# Side-chain replacements in a minibinder for a PTS EIIB protein

The target is a PTS EIIB type-3 domain-containing protein from Bacillota, possibly a single domain of it.

Target sequence: MKEVLLLCNAGMSSSMIAKKITELLQKKGEDINVTSTTAMANESLFDEKHYDLLLISPQVRMLFNDIKKIADQNNSNIAQVTFDAYAPTPIALEKLSKIILENI

Starting minibinder sequence: GFSEELPDLFVEIFEPQGLLEEPPEFYINFFLNDFGMTEEFLRRMLRSFREQNPNPTKEDQDEFFAEVLEEHFQ

The predicted pose of the binder on its target:
């Protein structure tokens, strides 16, 4: 199972998005789990486990380059979630799934 | 808290078309709390969308959400 971490600004919507996208990926037959946490630009991102892909939410887009350095050091891919892919709607979730599949 | 006009606007715009998969408060909190938008900004965007989209589709709603976020972060 591949692990994806959505880095966000600690809102309730990010955990809902992570749950909905995990369900969508499973319906597509993908063995991918998405969880979320508050973005931080340090090694503690990997304290609990390895992540195959880090997703940078729009709210924390300014941290992309800093987090990319950490992802590179931990052999993790990274991708920026665009504004049109970050909403709890069916169309936005399909766009998010495409971002995940293209970058995992 | 936000005024009762915001939930009423969401219901008026999206509910007749079956586009509210969550309560309107969920979407309002998404914009106001998770992205830090003002109530006045969101109200203005909703009123403009209502005027231009009397029978919105899922695609119209998706474009609206993206536009609100893009405009806020400009």
């Amino acid at each position: 199972m591949k692990e994806v971490l959505l880095l966000c600004n600690a809102g309730m919507s990010s955990s809902m998005i992570a749950k909905k996208i995990t369900e969508l990926l499973q319906k597509k037959g993908e063995d991918i789990n998405v969880t979320s946490t508050t973005a931080m630009a340090n090694e503690s991102l990997f304290d609990e486990k390895h992540y195959d892909l880090l997703l940078i939410s729009p709210q924390v887009r300014m941290l992309f380059n800093d987090i990319k350095k950490i992802a590179d050091q931990n052999n993790s891919n990274i991708a920026q979630v665009t504004f049109d892919a970050y909403a709890p709607t069916p169309i936005a979730l399909e766009k998010l799934s495409k971002i995940i599949l293209e970058n995992i | 808290g936000f005024s009762e006009e915001l939930p009423d606007l969401f219901v008026e715009i999206f509910e007749p078309q079956g586009l509210l998969e969550e309560p309107p408060e969920f979407y309002i909190n998404f914009f106001l709390n998770d992205f830090g938008m003002t109530e006045e900004f969101l109200r203005r965007m909703l009123r403009s969308f209502r005027e231009q989209n009397p029978n919105p589709t899922k695609e119209d709603q998706d474009e609206f959400f993206a536009e609100v976020l893009e405009e806020h972060f400009q």

All structures and binding effects described here came from computation, not from experiment.

## Round 1: F35Q/D62A

With F35Q/D62A, the binder ranked far higher than the starting design and became the running best. In its second helix, F35 had rested against target Q59 and Y86, whereas Q35 only brushed those residues and S13. In its fourth helix, A62 kept the contact with target I91 but gave up the aspartate's salt bridge to target K95. Glutamine may suit the partly polar patch, and alanine the hydrophobic I91, though neither replacement was tested alone.

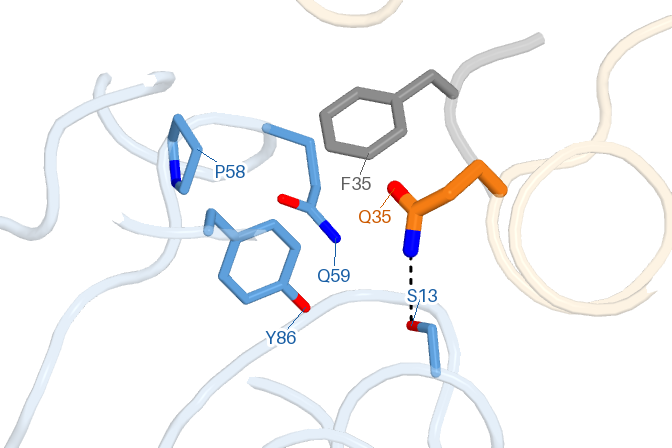
F35Q beside target S13, Q59 and Y86, with the old side chain gray, the new one orange and target residues blue. Each close-up shows one of several predicted models, with close polar atoms joined by dashes; a bond that most other predictions lack is treated as absent in the text.

## Round 2: F26E/Y27F/A66V

F26E/Y27F/A66V ranked far lower than the running best and was dropped. No reliable bound structure emerged. Binder F26 had lain against target M16, K20 and P88, so glutamate probably removed useful nonpolar surface, even with a lysine nearby. Y27 had only grazed target P88 and T89, while A66V added a branched side chain, less suited to helices, next to target D84.

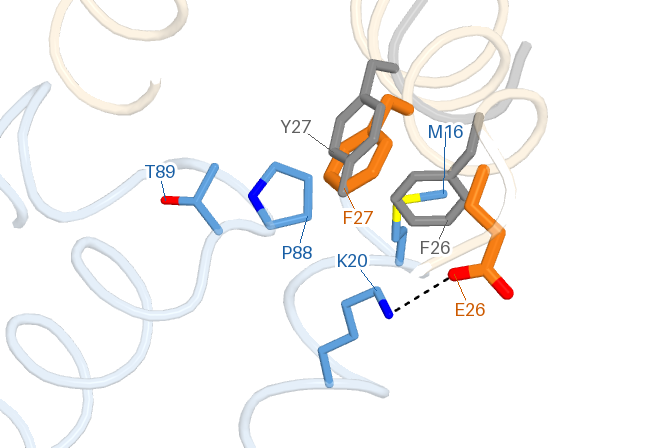
F26E and Y27F with target M16, K20, P88 and T89.

## Round 3: F30Q/F65L

The pair F30Q/F65L ranked far worse and was discarded, with its placement on the target uncertain. Binder F30 had covered target S13, M16, I17, A87 and P88, and F65 had met target A87 and T89. Both aromatic rings around A87 disappeared together, and the smaller side chains may have left this largely nonpolar surface poorly covered.

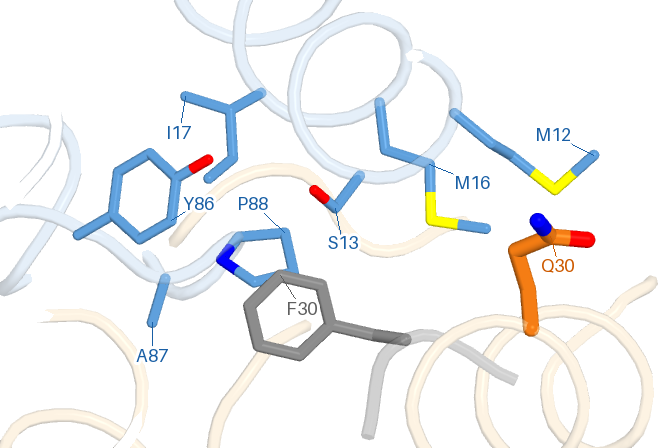
F30Q laid onto the earlier design's pose, near target M16, I17, A87 and P88.

## Round 4: Q35K/F65Q/A66Q

Q35K/F65Q/A66Q also ranked far below the running best, which stayed in place. The prediction settled on no dependable complex. Lysine brought a charge to a position that had lightly touched target S13, Q59 and Y86. In the binder's fourth helix, glutamines replaced both the ring against target A87 and T89 and the methyl group against target D84, plausibly spoiling a close fit.

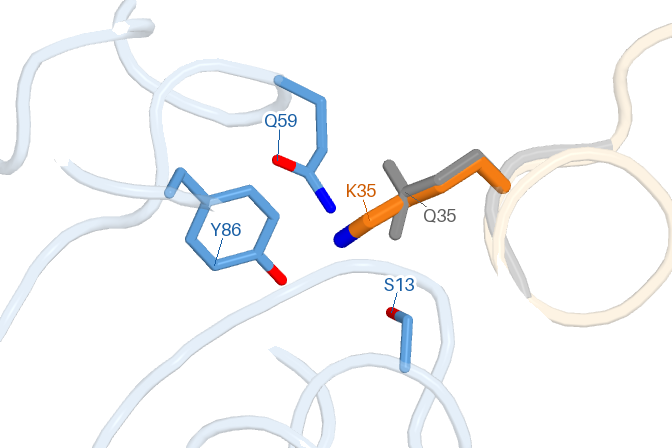
Q35K laid onto the earlier design's pose, beside target S13, Q59 and Y86.

## Round 5: F30Y/A66F/F73S

Combining F30Y/A66F/F73S gave a far lower rank, so none was kept. Binder Y30 hydrogen-bonded to the backbone of target Y86 and still met I17 and P88, but lost the phenylalanine's contacts with S13, M16 and A87. F66 reached target F83 as well as D84. S73 retained F83 but lost the packing on target Q59 and the hydrogen bond from its own backbone to target R61. The additions apparently did not repay the lost coverage.

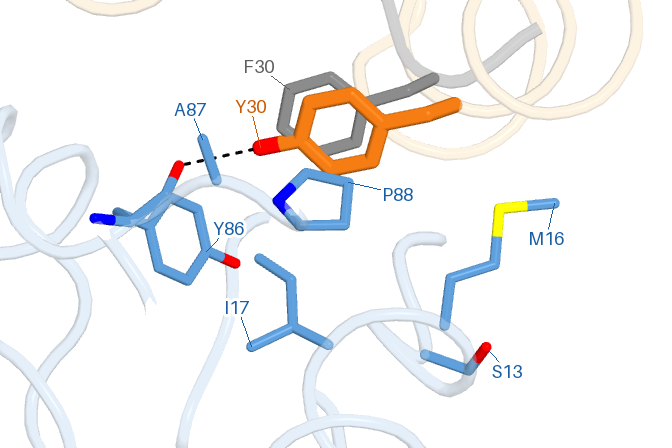
F30Y with target S13, M16, I17, Y86, A87 and P88.

## Round 6: E21K/E59D/A66P/L69H

The running best held against E21K/E59D/A66P/L69H, which ranked far worse. Its binding mode was unresolved. Proline lacks the backbone NH that a helix needs, so A66P may have distorted the binder's fourth helix beside target D84. The other replacements reversed a charge next to target P90, shortened the side chain against target I91, and set a more polar group against target F83.

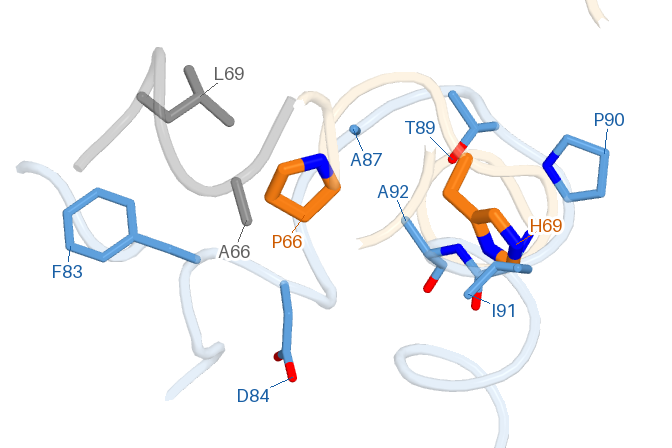
A66P and L69H laid onto the earlier design's pose, near target F83 and D84.

## Round 7: E21D/F65K/A66L/F73H

E21D/F65K/A66L/F73H was rejected after ranking far lower. With no trustworthy complex, only the old contacts offered clues. Binder F65, against target A87 and T89, became charged, and F73, against target Q59 and F83, became smaller and more polar. Either could have weakened the packing, as could the added bulk beside target D84 or the shorter acid beside target P90.

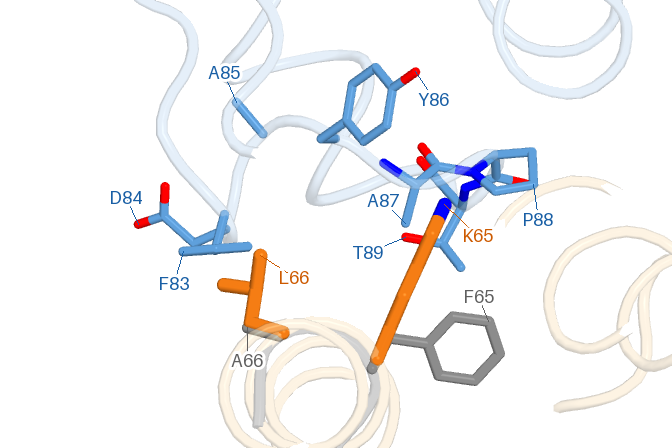
A66L and F65K laid onto the earlier design's pose, near target D84, A87 and T89.

## Round 8: P7L/F31L/S48E

P7L/F31L/S48E ranked higher and was carried forward as the running best. These positions, in the binder's first, second and third helices, made no consistent target contact before or after, although binder Y27 now settled against target T89. Leucine and glutamate generally favor helices more than proline and serine do, so a better-formed scaffold was one possible reason. The contacts themselves explained little.

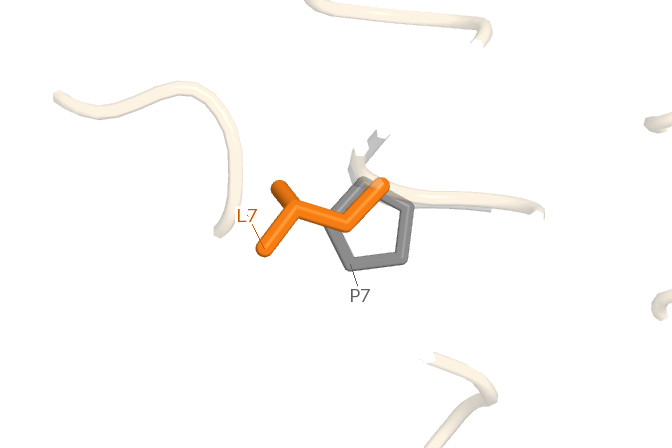
P7L, with no target residue close enough to be drawn.

## Round 9: F30Y/E59D/F65N/F73I

A far worse rank ruled out F30Y/E59D/F65N/F73I. Binder Y30 kept the contacts with target M16, I17, A87 and P88 and again hydrogen-bonded to the Y86 backbone. However, D59 scarcely reached target I91, and N65 held target A87 but lost T89. I73 exchanged target M12 for P58, while binder A66 and L69 picked up contacts around target P58, F83 and Y86. Thinner packing at T89 and I91 may have outweighed these gains.

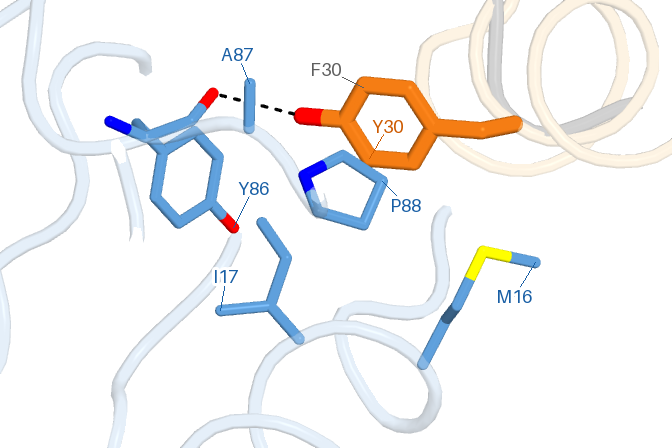
F30Y among target M16, I17, Y86, A87 and P88.

## Round 10: G36M/K58Q/V68A

The variant G36M/K58Q/V68A ranked better and took over as the running best. In the loop after the binder's second helix, G36 had hardly reached target M12, whereas M36 packed against it. Nearby, binder D34 gained a backbone-to-backbone hydrogen bond with target S13, and Q35 gained a hydrogen bond to the S13 backbone. Q58 touched target I91 as lysine had, and position 68 stayed off the interface. A closer fit along M12 and S13 was a plausible cause, though no replacement was isolated.

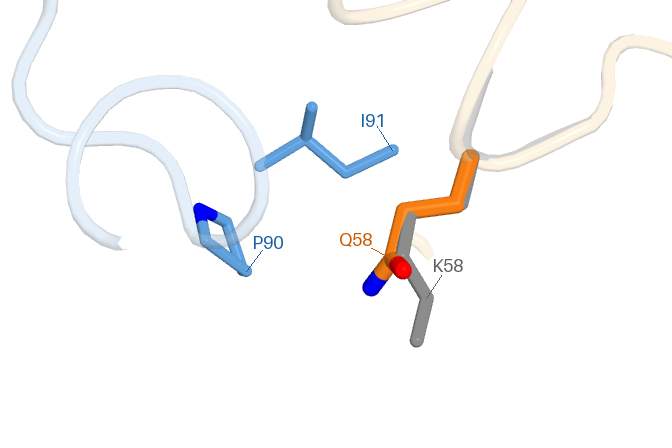
K58Q next to target P90 and I91.

## Round 11: N33S/Q35P/A62D

N33S/Q35P/A62D ranked far lower and went no further. Proline removed binder Q35's hydrogen bonds to the target S13 backbone and to target Q59. Binder D34 also lost S13, and M36 lost target M12, which S33 now touched. The restored D62 made hydrogen bonds to target T89 and the backbone of I91 and A92, but these seemingly could not offset the disruption around S13.

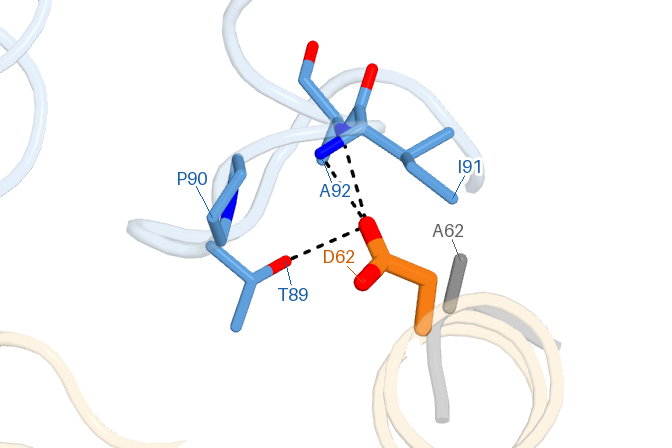
A62D beside target T89, I91 and A92.

## Round 12: F26W/F30V/Q35E/L69M

Introducing F26W/F30V/Q35E/L69M left the design ranked far worse, and it was set aside. No convincing complex was predicted. The binder's two phenylalanines had shared target M16 and P88, and enlarging one while shrinking the other may have upset that fit. Glutamate lacked Q35's side-chain hydrogen-bond donor for the site at target S13 and Q59, and methionine put a more flexible chain against target F83 and Y86.

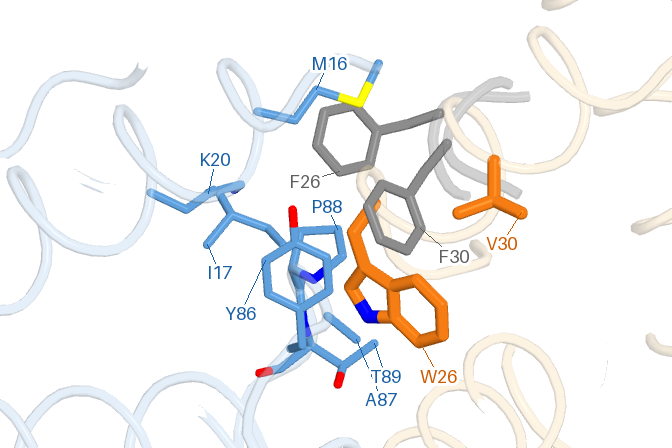
F30V and F26W laid onto the earlier design's pose, near target M16, I17, K20 and P88.

## Round 13: Y27Q/D34I/F65L

Y27Q/D34I/F65L ranked far beneath the running best and was not retained. Its position on the target could not be established. Binder D34 had packed on target S13 and M16 and paired its backbone with that of S13, an arrangement that a branched, nonpolar isoleucine might disturb. Y27Q and F65L also removed both aromatic rings touching target T89.

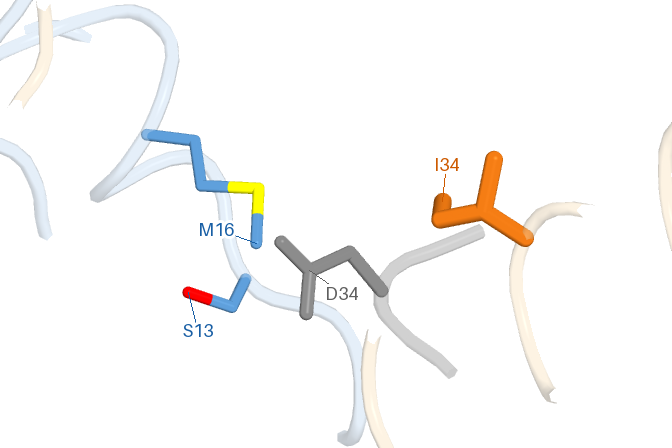
D34I laid onto the earlier design's pose, beside target S13 and M16.

## Round 14: E21Q/F30V/E59M

The rank fell far lower with E21Q/F30V/E59M, leaving the running best unchanged. Again the model offered no credible bound arrangement. Valine was probably too short to span target M16, I17, A87 and P88 as binder F30 had. The other replacements removed negative charges beside target P90 and I91, and their effects could not be separated.

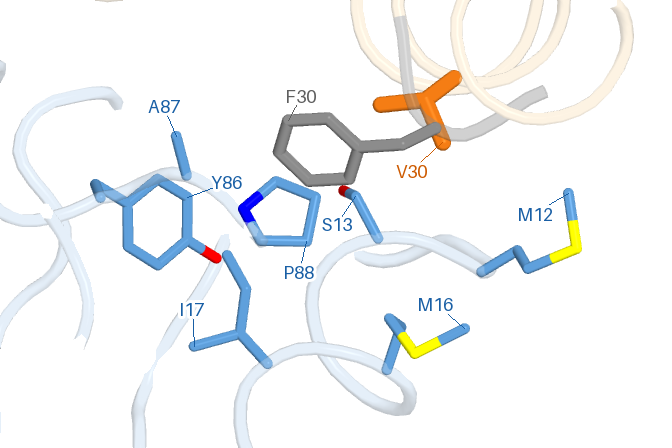
F30V with target M16, I17, A87 and P88.

## Round 15: P24F/Q35F/F73L

P24F/Q35F/F73L ranked lower and was passed over. Binder F35 leaned on target Y86 but could not reproduce the glutamine's hydrogen bonds to target S13 and Q59, and D34 lost its backbone bond to S13. L73 kept target Q59 and F83 but no longer reached M12. Position 24 remained off the interface, while binder L19, L20 and Y27 gained contacts along target P88 to I91, and binder Q58 and E59 left I91. The pattern suggested a shifted, less well anchored binder.

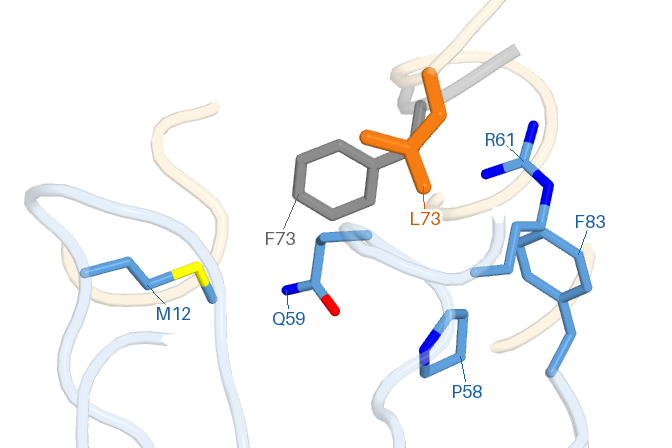
F73L with target M12, Q59, R61 and F83.

## Round 16: E22K/Q35S/Q74D

With E22K/Q35S/Q74D the design ranked far worse, and the running best stood. Binder loop residue E22 had formed a salt bridge with target K20, so lysine turned a likely attraction into repulsion. S35, apparently too short for the glutamine's hydrogen bonds to target S13 and Q59, merely skimmed target M12. A new salt bridge from the binder's terminal D74 to target R61 did not rescue the combination.

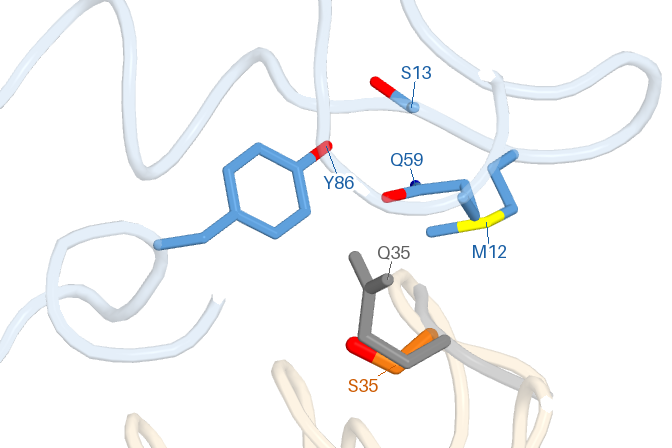
Q35S near target M12, S13, Q59 and Y86.

## Round 17: Y27F/Q35F/D60T

Y27F/Q35F/D60T ranked far lower and was abandoned. Binder F27 lay on target P88 instead of T89, and F35 packed on target Q59 and Y86 in place of the glutamine's hydrogen bonds. Binder D34 traded its backbone pairing with target S13 for side-chain hydrogen bonds, F30 exchanged target M16 for S13, and E22 lost its packing on target K20. Position 60 stayed away from the target. Much of this resembled the starting interface, suggesting that phenylalanine at 35 favored that poorer arrangement.

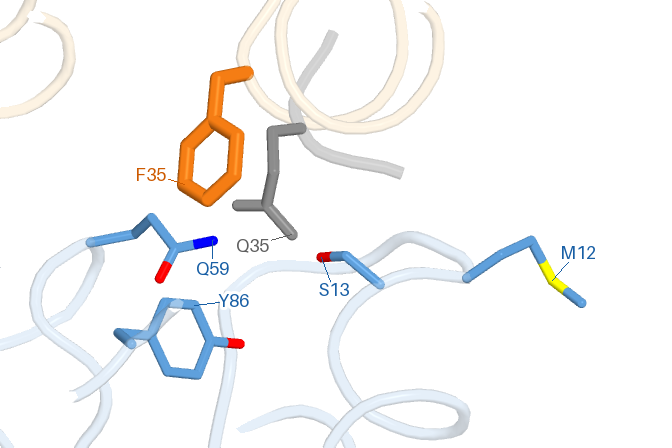
Q35F near target S13, Q59 and Y86.

## Round 18: T38S/M45R/E59Y/Q61M

T38S/M45R/E59Y/Q61M ranked better, making it the new running best. Binder Y59 packed on target I91 as glutamate had, but offered a broad, uncharged ring that might suit isoleucine better. M61 faintly touched target T89, where glutamine had skimmed T89 and P90. Binder positions 38 and 45 made no lasting target contact, and E22 lost its packing on target K20. The contacts did not reveal which replacement mattered.

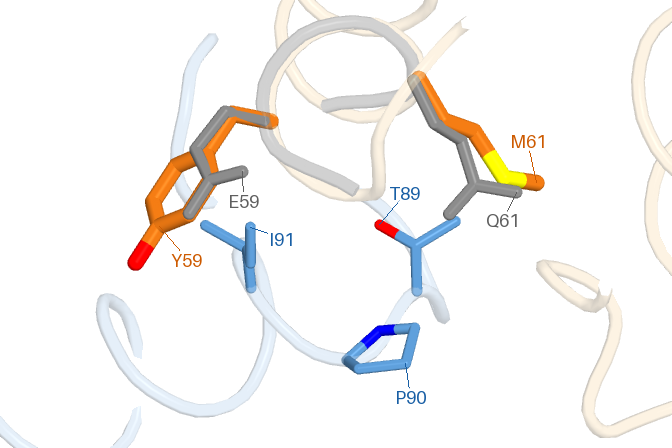
E59Y and Q61M beside target T89, P90 and I91.

## Round 19: Y59M/E70T

The pair Y59M/E70T ranked worse and was not adopted. Binder M59 still met target I91, and T70 still met target F83. Elsewhere in the same helix, L69 lost target Y86, and the backbone of F73 lost its hydrogen bond to target R61. Threonine, which favors helices less than glutamate, may have loosened this end, or methionine may have covered I91 less well than tyrosine.

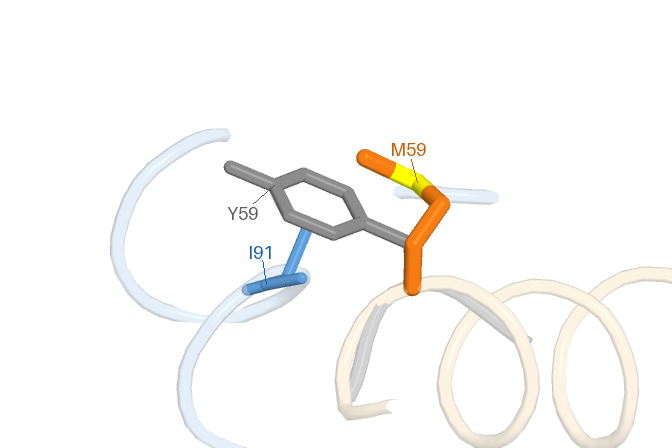
Y59M against target I91.

## The resulting design

The best design overall came from round 18 and carried the replacements of rounds 1, 8, 10 and 18. It ranked far higher than the start, and its interface was predicted with confidence.

Final sequence: GFSEELLDLFVEIFEPQGLLEEPPEFYINFLLNDQMMSEEFLRRRLREFREQNPNPTQYDMAEFFAEALEEHFQ

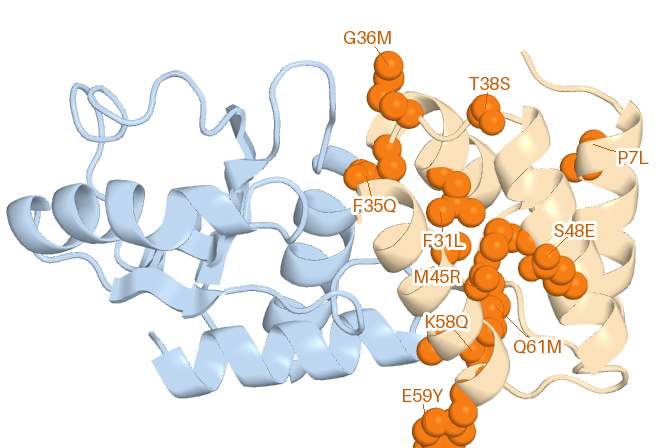
The whole final complex, with the target pale blue, the binder pale orange and side chains that differ from the start as orange spheres.

## What this target wants from a binder

The predictions favored aromatic cover over the target's largely nonpolar surface: binder F26 and F30 on M16 and P88, with F30 extending to I17, Y86 and A87, and binder Y27 and F65 at T89. Along the fourth helix, they favored small A66 beside target D84, hydrophobic L69 and F73 on target F83, and A62 and Y59 against target I91.

The target's M12 and S13 loop was best served by a mixed set: binder D34 pairing with the S13 backbone, Q35 hydrogen-bonding to that backbone and to target Q59, and M36 resting on M12. An acidic binder residue at 22 complemented target K20.

The predictions disfavored designs that swapped out the aromatic residues at 26, 27, 30, 65 or 73, replaced A66 or Q35, put proline into the contact helices, or set a positive charge opposite target K20. Extra hydrogen bonds or salt bridges did not make up for losses elsewhere. Because replacements always came in groups, these preferences are inferences about combinations, and any gain in affinity remains a prediction.